Target sequence, the (S)-ureidoglycine aminohydrolase cupin domain-containing protein from Bilophila, or possibly one domain of it: MDTGLIFLGTEQAVEHVPGRPEHVLDGDPLTNVWRNAVHPSGKMHAGVWDCRAGAFELPCHASTELCVITEGSAEIEDAQGRKTLVKPGDAFIIPQGSRTVWRIEEYVKKYYLCVLDLED

Starting sequence, an 86-residue minibinder: NIIKKYENAEKLLKEYLKKAKKLFKEYNKGDNEEIKKLYKELRRLLKKEYYIYFVDIQFGIANEEKFRKKAEEVIKRTKEKMKKAQ

The predicted pose of the binder on its target:
């Protein structure tokens, strides 16, 4: 069925890539990305991301990113040291250039939409 | 002038790999401002098709070795296409 919509989800992914964050602070936070959409410009892409228990730092976010938590939870620490627990149903935006630390006790899964270089 | 294009591509690859190596070094230091500068420099060196790699680092599905291997594959395929066009 082709509805002209691009659904986000692991079953609809055009690509699945496992990984591990570059700057791990604790544990072994294994990741997966399921790509659902990538704009030909490369400046917008969307899909599903998940991560196992662990902690890691993202010292400079490459994109402005809408995150919608669908499963599990994470504690996200910002550059001012403020810690926020995010859980299923929470939706938030991480601005390009932000520094964050993610701490995951068990598991977290999100939909994401990334947009790059909005302020060029 | 195929030879000139080939030489320029190899020069760009070396510059890209040098800056990518520095990016990953600064990533481990957590130096936000230096990483921002390196993203801008790498963006100038990369074609639009490489924007995904910046997010891939963020998502933990790209690293210095994967960047190097991908860049080398692209250069190899470009060389093969140039030989067949002769």
């Amino acid at each position: 069925m082709d509805t002209g919509l691009i659904f986000l989800g692991t079953e609809q992914a055009v690509e699945h890539v496992p990984g591990r964050p570059e700057h791990v602070l604790d544990g072994d936070p294994l990741t997966n990305v399921w790509r659902n959409a990538v704009h030909p410009s490369g400046k917008m892409h969307a899909g599903v991301w998940d991560c196992r228990a662990g902690a890691f730092e993202l010292p400079c976010h490459a994109s402005t990113e809408l995150c919608v938590i669908t499963e599990g939870s994470a504690e996200i620490e910002d550059a001012q040291g403020r810690k926020t627990l995010v859980k299923p149903g929470d939706a938030f935006i991480i601005p390009q250039g932000s520094r964050t630390v993610w701490r995951i006790e068990e598991y977290v899964k999100k939909y994401y939409l990334c947009v790059l270089d909005l302020e060029d | 002038n195929i030879i000139k294009k080939y030489e320029n591509a190899e020069k760009l690859l070396k510059e890209y790999l040098k800056k990518a190596k520095k990016l990953f070094k600064e990533y481990n230091k957590g130096d936000n401002e230096e990483i921002k500068k390196l993203y801008k420099e790498l963006r100038r060196l990369l074609k639009k098709e490489y924007y995904i790699y910046f997010v891939d680092i963020q998502f933990g599905i790209a690293n210095e070795e994967k960047f190097r291997k991908k860049a080398e594959e692209v250069i190899k395929r470009t060389k093969e296409k140039m030989k067949k066009a002769q």

The site spans several target strands, which present Val33, Trp49 and Tyr112 alongside the charged Arg35 and Glu65, and loops that include Gly42, Cys60 and Leu116. The starting binder meets this surface mainly through its second helix. All structures and effects described here are computed, and none is measured. Each round mutates the baseline, the best design so far, and is compared with it.

Round 1 tests Phe24Tyr + Tyr51Leu. In helix 1, Phe24 touches target Glu22; in helix 2, Tyr51 lies against target Gly42, Lys43 and Leu116 and hydrogen-bonds to Asp117. Once the pair is made, the predicted interaction is greatly strengthened, and this design becomes the baseline. Tyr24 has no stable contact, while Leu51 exchanges target Asp117 for Leu118. The binder shifts: its Ile2, Ile3 and Lys5 reach target Pro59, Cys60 and Glu22, and its Tyr27 disengages. The new seating may explain the gain, which cannot be assigned to either mutation.

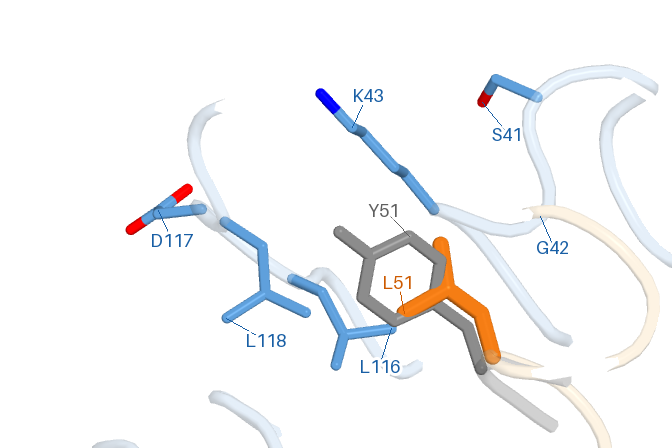
Tyr51Leu, with the old side chain gray, the new one orange, and target residues including Gly42, Lys43, Leu116, Asp117 and Leu118 blue. Dashes in these pictures mark polar contacts in a single prediction; the text follows the consensus of the predictions, so the two can differ.

Round 2 tests Lys47Arg + Lys48Glu in helix 2. Lys47 forms a salt bridge with target Asp120, and Lys48 rests on the target's Pro40–Gly42 loop. In the prediction, the pair seems to hurt binding severely. Arg47 holds no lasting contact, Glu48 keeps only target Pro40, and binder Arg44 loses its hydrogen bond to that residue. A carboxylate probably suits the loop's backbone oxygens poorly.

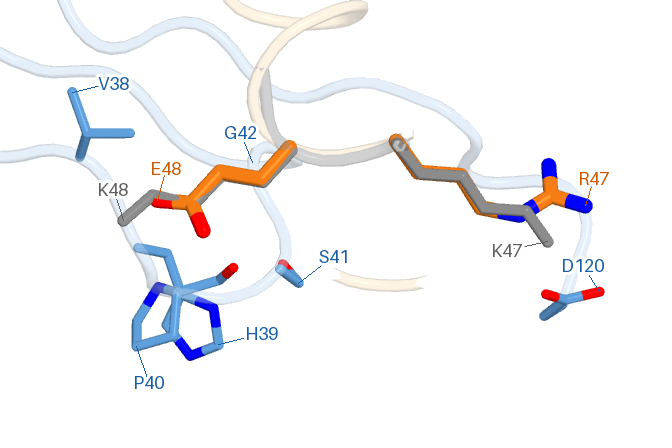
Lys47Arg + Lys48Glu with target Val38 to Gly42 and Asp120.

Round 3 introduces Tyr6Trp + Phe54Asp. Tyr6, in helix 1, touches target Cys60 and Ala62 and hydrogen-bonds to the Cys60 backbone; Phe54, in helix 2, covers target Ala62 and Leu116. This form is predicted to grip the target far less tightly. Trp6 keeps the packing without the hydrogen bond, and Asp54 only grazes its neighbours. Placing a charge beside nonpolar side chains is a likely cost.

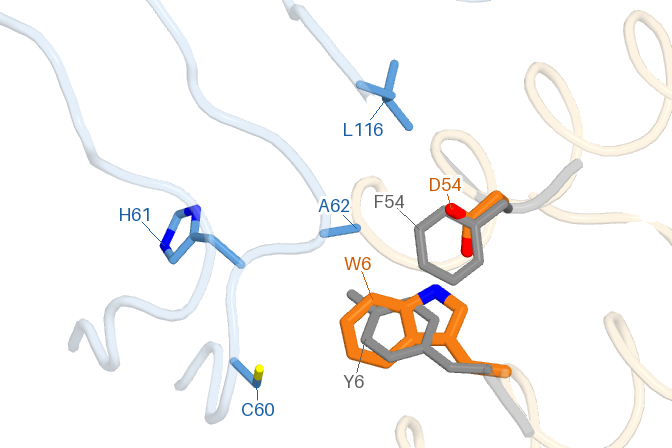
Tyr6Trp + Phe54Asp with target Cys60, His61, Ala62 and Leu116.

Round 4 makes Leu51Asp + Lys66Tyr. Leu51 sits among target Gly42, Lys43, Leu116 and Leu118, and Lys66 of helix 3 pairs with target Glu15. The binder ends up with much worse predicted binding. No reliable pose emerges, so burial of an acid and loss of the salt bridge are only possible causes.

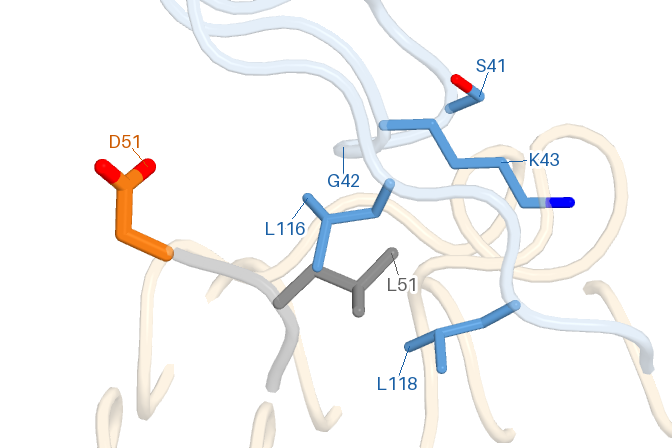
Leu51Asp, laid onto the baseline pose, with target Gly42, Lys43, Leu116 and Leu118.

Round 5 combines Lys48Arg + Phe59Gln. Lys48 lies on the target's Pro40 loop, while Phe59, at the end of helix 2, nestles against target Val33, Trp49, Tyr112 and Cys114. With both in place, the modelled interaction is badly undermined. Arg48 gains a hydrogen bond to the target Pro40 backbone, but Gln59 retains only target Val33. Lost aromatic packing is the likelier cause.

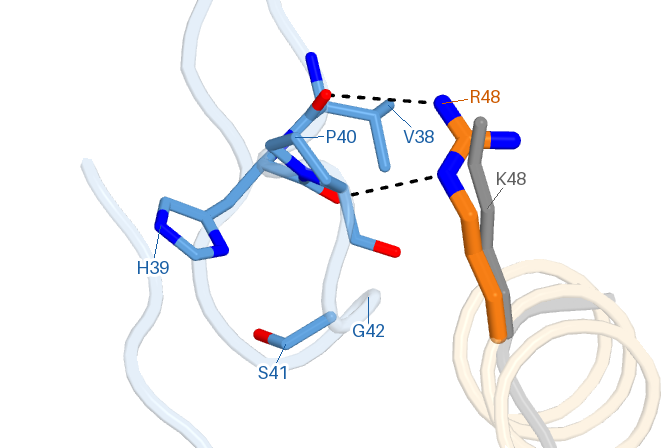
Lys48Arg with target Val38 to Gly42.

Round 6 tests Gln58Met + Phe59Leu. Next to Phe59 and its aromatic pocket, binder Gln58 touches target Leu58, His61 and Ala62 and hydrogen-bonds to Glu65 and the Ala62 backbone. The pair seems to hurt computed binding greatly, and the binder cannot be placed with confidence. Presumably methionine cannot replace the amide's hydrogen bonds, and leucine may underfill the pocket.

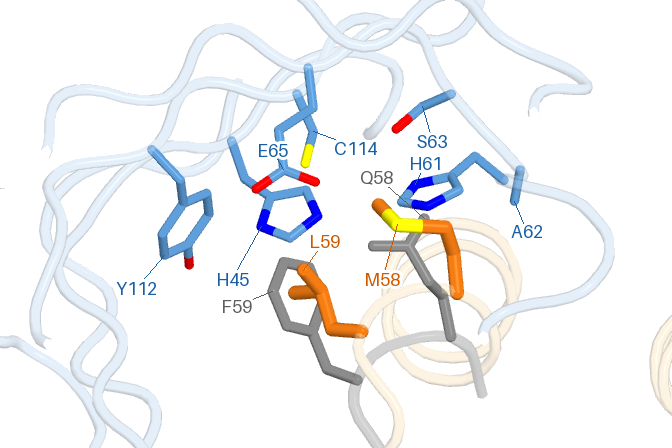
Gln58Met + Phe59Leu with target His61, Ala62, Glu65, Tyr112 and Cys114.

Round 7 introduces Leu42Phe + Leu51Tyr in helix 2. Leu42 has no regular target partner, and Leu51 touches target Gly42, Lys43, Leu116 and Leu118. This form is expected to grip about as tightly as the baseline, which is retained. Phe42 stays out of the interface, and Tyr51 keeps all those partners except Leu118. Tolerance of the original tyrosine suggests that Leu51 alone does not explain round 1.

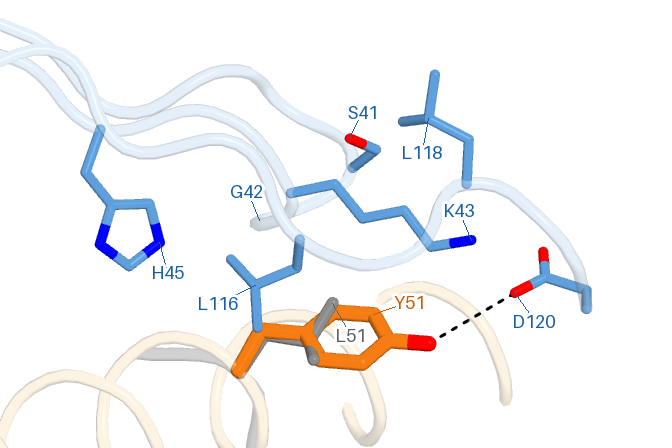
Leu51Tyr with target Gly42, Lys43, His45, Leu116 and Leu118.

Round 8 makes Lys48Glu's neighbours-in-helix mutations Asp56Gly + Phe59Lys. Asp56 forms a salt bridge with target Arg35, and Phe59 occupies the target's Trp49 pocket. The binder is predicted to end up binding far worse, and its pose is uncertain. Glycine removes the charge pair and may loosen the helix, while lysine probably fits the nonpolar pocket badly.

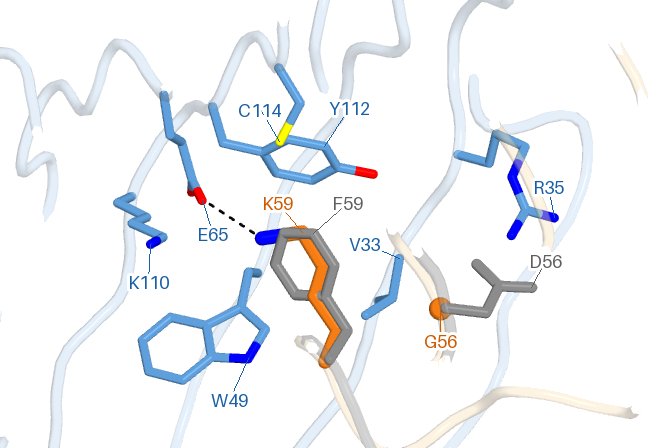
Asp56Gly + Phe59Lys with target Val33, Arg35, Trp49 and Tyr112.

Round 9 combines Lys48Glu + Gln58Phe, replacing the lysine on the target's Pro40 loop and the glutamine bonded to target Ala62 and Glu65. Once these are made, the predicted interaction is severely undermined. No dependable contacts can be read, but a phenyl ring would probably leave the glutamine's polar partners unsatisfied.

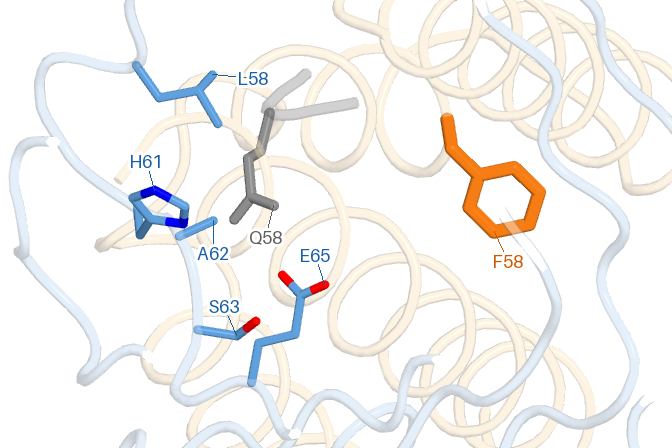
Gln58Phe, laid onto the baseline pose, with target Leu58, His61, Ala62, Ser63 and Glu65.

Round 10 tests Asn1Leu + Leu51Phe. The backbone of the N-terminal Asn1 hydrogen-bonds to target Glu22, and Leu51 lies between the target's Gly42 and Leu116 loops. The pair seems not to matter for predicted binding and is not kept. Leu1 only brushes target Glu22 and His23, while Phe51 contacts target Gly42, Lys43 and Leu116. Position 51 appears to accept several bulky hydrophobic side chains.

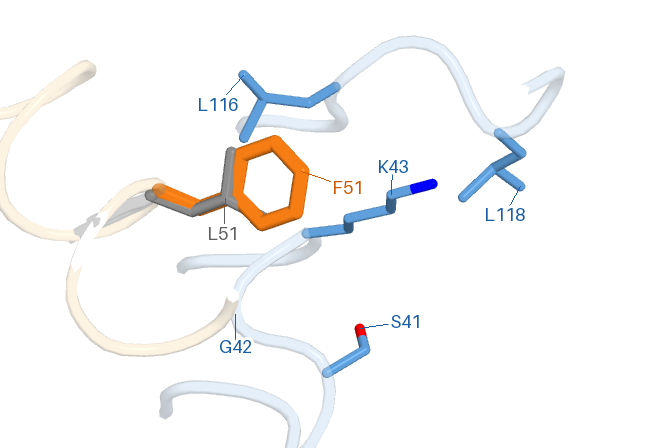
Leu51Phe with target Ser41, Gly42, Lys43, Leu116 and Leu118.

Round 11 introduces Gly60Glu + Ile61Val in the loop after helix 2. Gly60 skims target Gly19 and Arg20, and Ile61 rests on target Val17 and Val33. This form is modelled as gripping far less tightly, with no trustworthy pose. The turn may need glycine's flexibility, or valine may be too short for the patch.

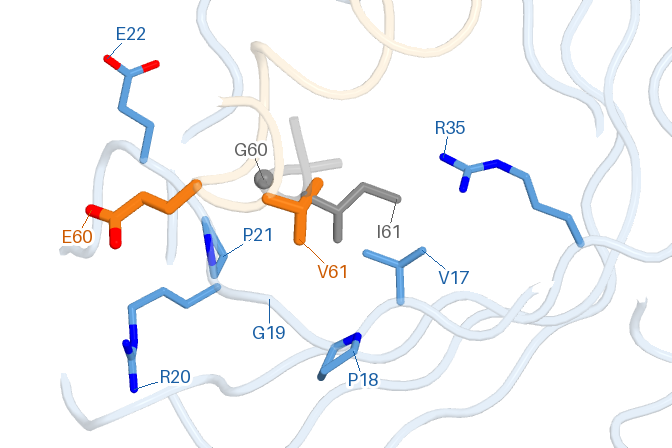
Gly60Glu + Ile61Val with target Val17 to Glu22 and Arg35.

Round 12 makes Lys48Phe + Phe54Gly. Lys48 contacts the target's Pro40 loop, and Phe54 contacts target Ala62 and Leu116. Predicted binding ends up much worse, and the placement is unresolved. Glycine plausibly costs both packing and helix stability, although the lost charge at position 48 may also contribute.

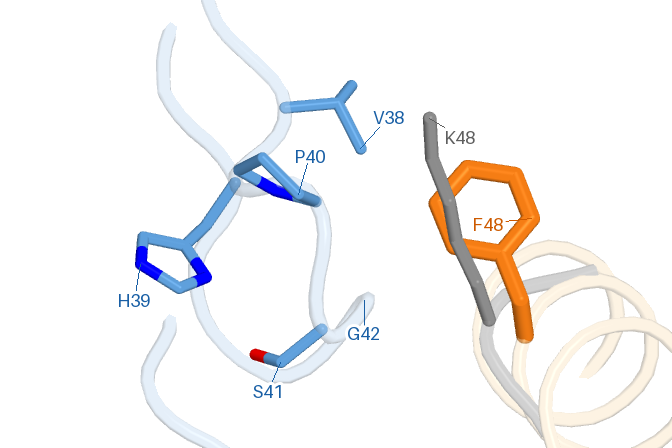
Lys48Phe with target Val38 to Gly42.

Round 13 combines Lys47Thr + Lys48Ile, at the lysines that meet target Asp120 and the Pro40 loop, respectively. After these changes, the computed interaction is greatly weakened. Thr47 has no persistent partner, and Ile48 touches target Ser41 and Gly42 but not Pro40. Short, branched side chains probably lack the reach and charge these loops favor.

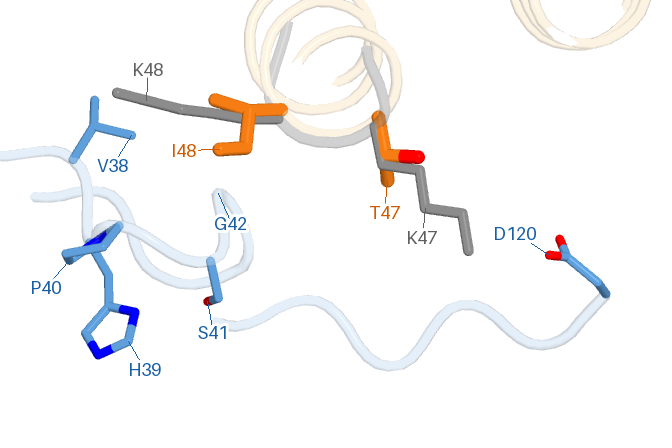
Lys47Thr + Lys48Ile with target Val38 to Gly42 and Asp120.

Round 14 tests Lys48Arg + Phe54Leu. Lys48 lies along target Pro40, Ser41 and Gly42, and Phe54 against target Ala62 and Leu116. The pair seems to help predicted binding, and both mutations enter the baseline. Arg48 hydrogen-bonds to the target Pro40 backbone, and Leu54 keeps target Leu116. Binder Gln58 gives up packing against target Ala62 but gains hydrogen bonds to the Ser63 side chain and backbone. The added bonds may account for the gain, though neither mutation is tested alone.

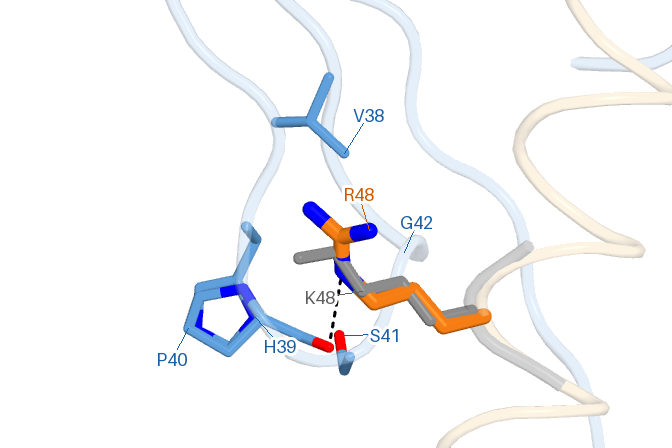
Lys48Arg beside target Val38, His39, Pro40, Ser41 and Gly42.

Round 15 introduces Tyr6Phe + Arg48Leu. Tyr6 and Arg48 hydrogen-bond to the target backbone at Cys60 and Pro40, respectively. This form is predicted to hold the target far less tightly. Phe6 keeps only target Ala62, Leu48 hardly reaches its loop, and binder Lys47 and Tyr50 leave target Leu118. The result fits a preference for a long, positive side chain at position 48, although Phe6 may share the cost.

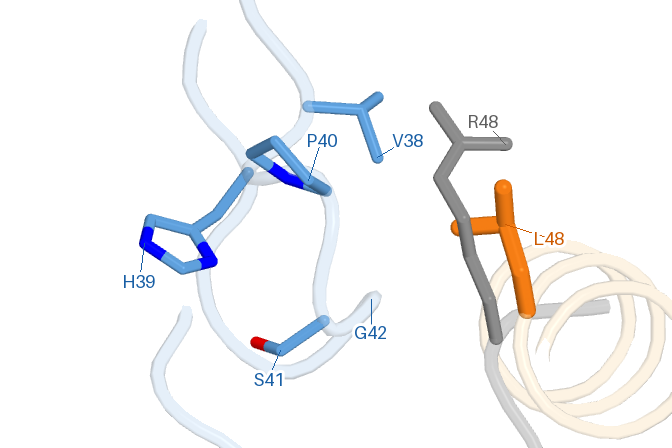
Arg48Leu with target Val38 to Gly42.

Round 16 makes Tyr6Phe + Ile61Tyr. Tyr6 contacts target Cys60 and Ala62, and Ile61 contacts target Val17 and Val33. The binder ends up with far worse modelled binding. Phe6 again leaves Cys60, while Tyr61 keeps both valines. Binder Phe59 loses target Val33, and binder Gln58 loses target Leu58 and a bond to Ser63, suggesting that the larger ring at position 61 may displace its neighbours.

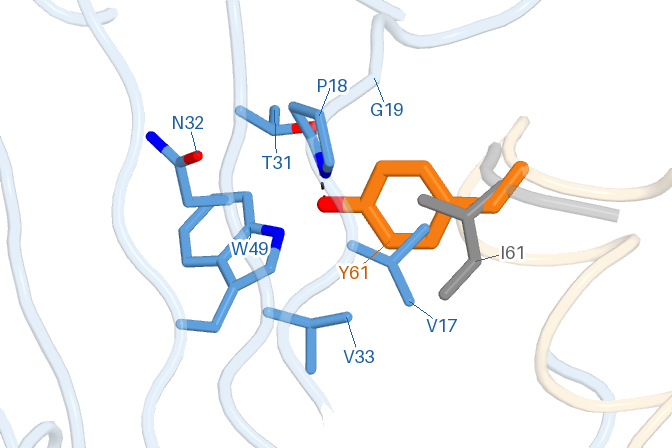
Ile61Tyr with target Val17, Thr31, Val33 and Trp49.

Round 17 combines Arg43Leu + Gln58Arg in helix 2. Arg43 has no stable contact, whereas Gln58 hydrogen-bonds to target Ala62, Ser63 and Glu65. Once the pair is made, the predicted interaction is undermined. Arg58 forms a salt bridge with target Glu65 but sits near the positive Lys110 of the target. One charge pair apparently does not repay this repulsion and the lost hydrogen bonds.

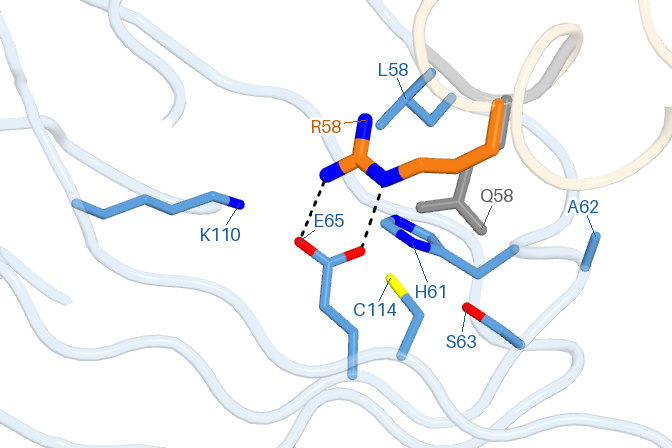
Gln58Arg with target Ala62, Ser63, Glu65 and Lys110.

Round 18 tests Ile2Met + Tyr6Leu in helix 1. Ile2 touches target His23 and Pro59, and Tyr6 touches target Cys60 and Ala62. The pair seems to make little difference to predicted binding and is not adopted. Met2 contacts target Leu58, Pro59 and Cys60 and bonds through its backbone to Glu22; Leu6 touches target Cys60 without a hydrogen bond. Either the tyrosine's bond is dispensable or Met2 compensates.

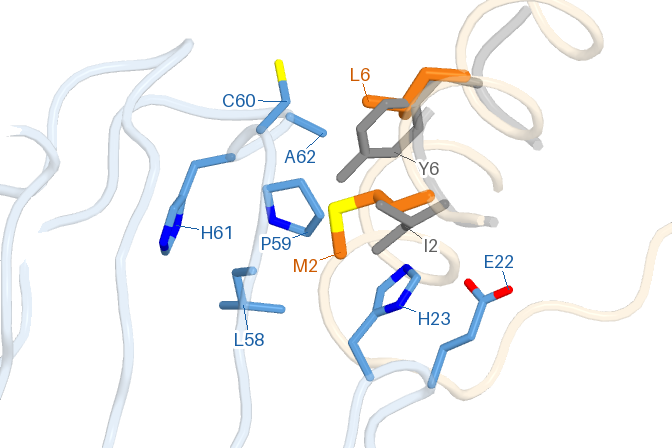
Ile2Met + Tyr6Leu with target Glu22, His23 and Leu58 to Ala62.

The best design is that of round 14, carrying Phe24Tyr + Lys48Arg + Tyr51Leu + Phe54Leu. Its interface is modelled with confidence, and it is predicted to bind far better than the starting design.

Final sequence: NIIKKYENAEKLLKEYLKKAKKLYKEYNKGDNEEIKKLYKELRRLLKREYLIYLVDIQFGIANEEKFRKKAEEVIKRTKEKMKKAQ

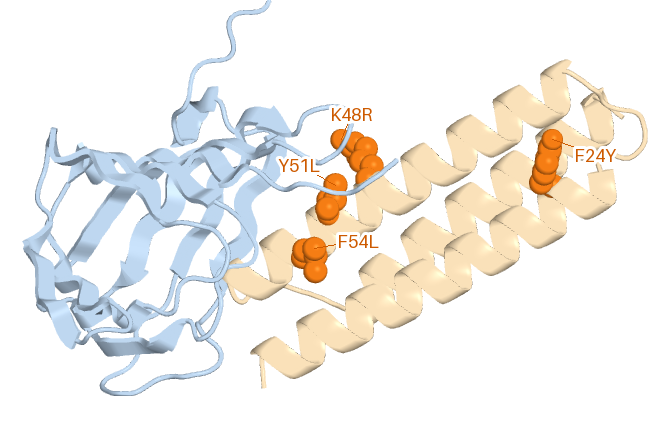
The final complex, with the target pale blue, the binder pale orange, and side chains that differ from the start as orange spheres.

Because all mutations come in pairs, preferences at single positions are inferences. The predictions favor an interface carried by helix 2, with Phe59 against target Val33, Trp49, Tyr112 and Cys114, and the neutral amide of Gln58 bonded to target Ala62, Ser63 and Glu65. They favor leucine or an aromatic residue at binder positions 51 and 54, covering target Leu116, and arginine or lysine at position 48, facing the target's Pro40 loop. Binder Lys47 is best kept near the target's acidic C-terminus, as are the salt bridges from binder Asp56 and Lys66 to target Arg35 and Glu15, and the binder's Gly60–Ile61 turn beside target Val17. The start of helix 1 allows some variation, apparently provided that position 6 stays on target Cys60. The designs predicted to fare poorly argue against acids at binder positions 48, 51 and 54, hydrophobic residues at 48, glycine within helix 2, and replacement of Gln58 or Phe59.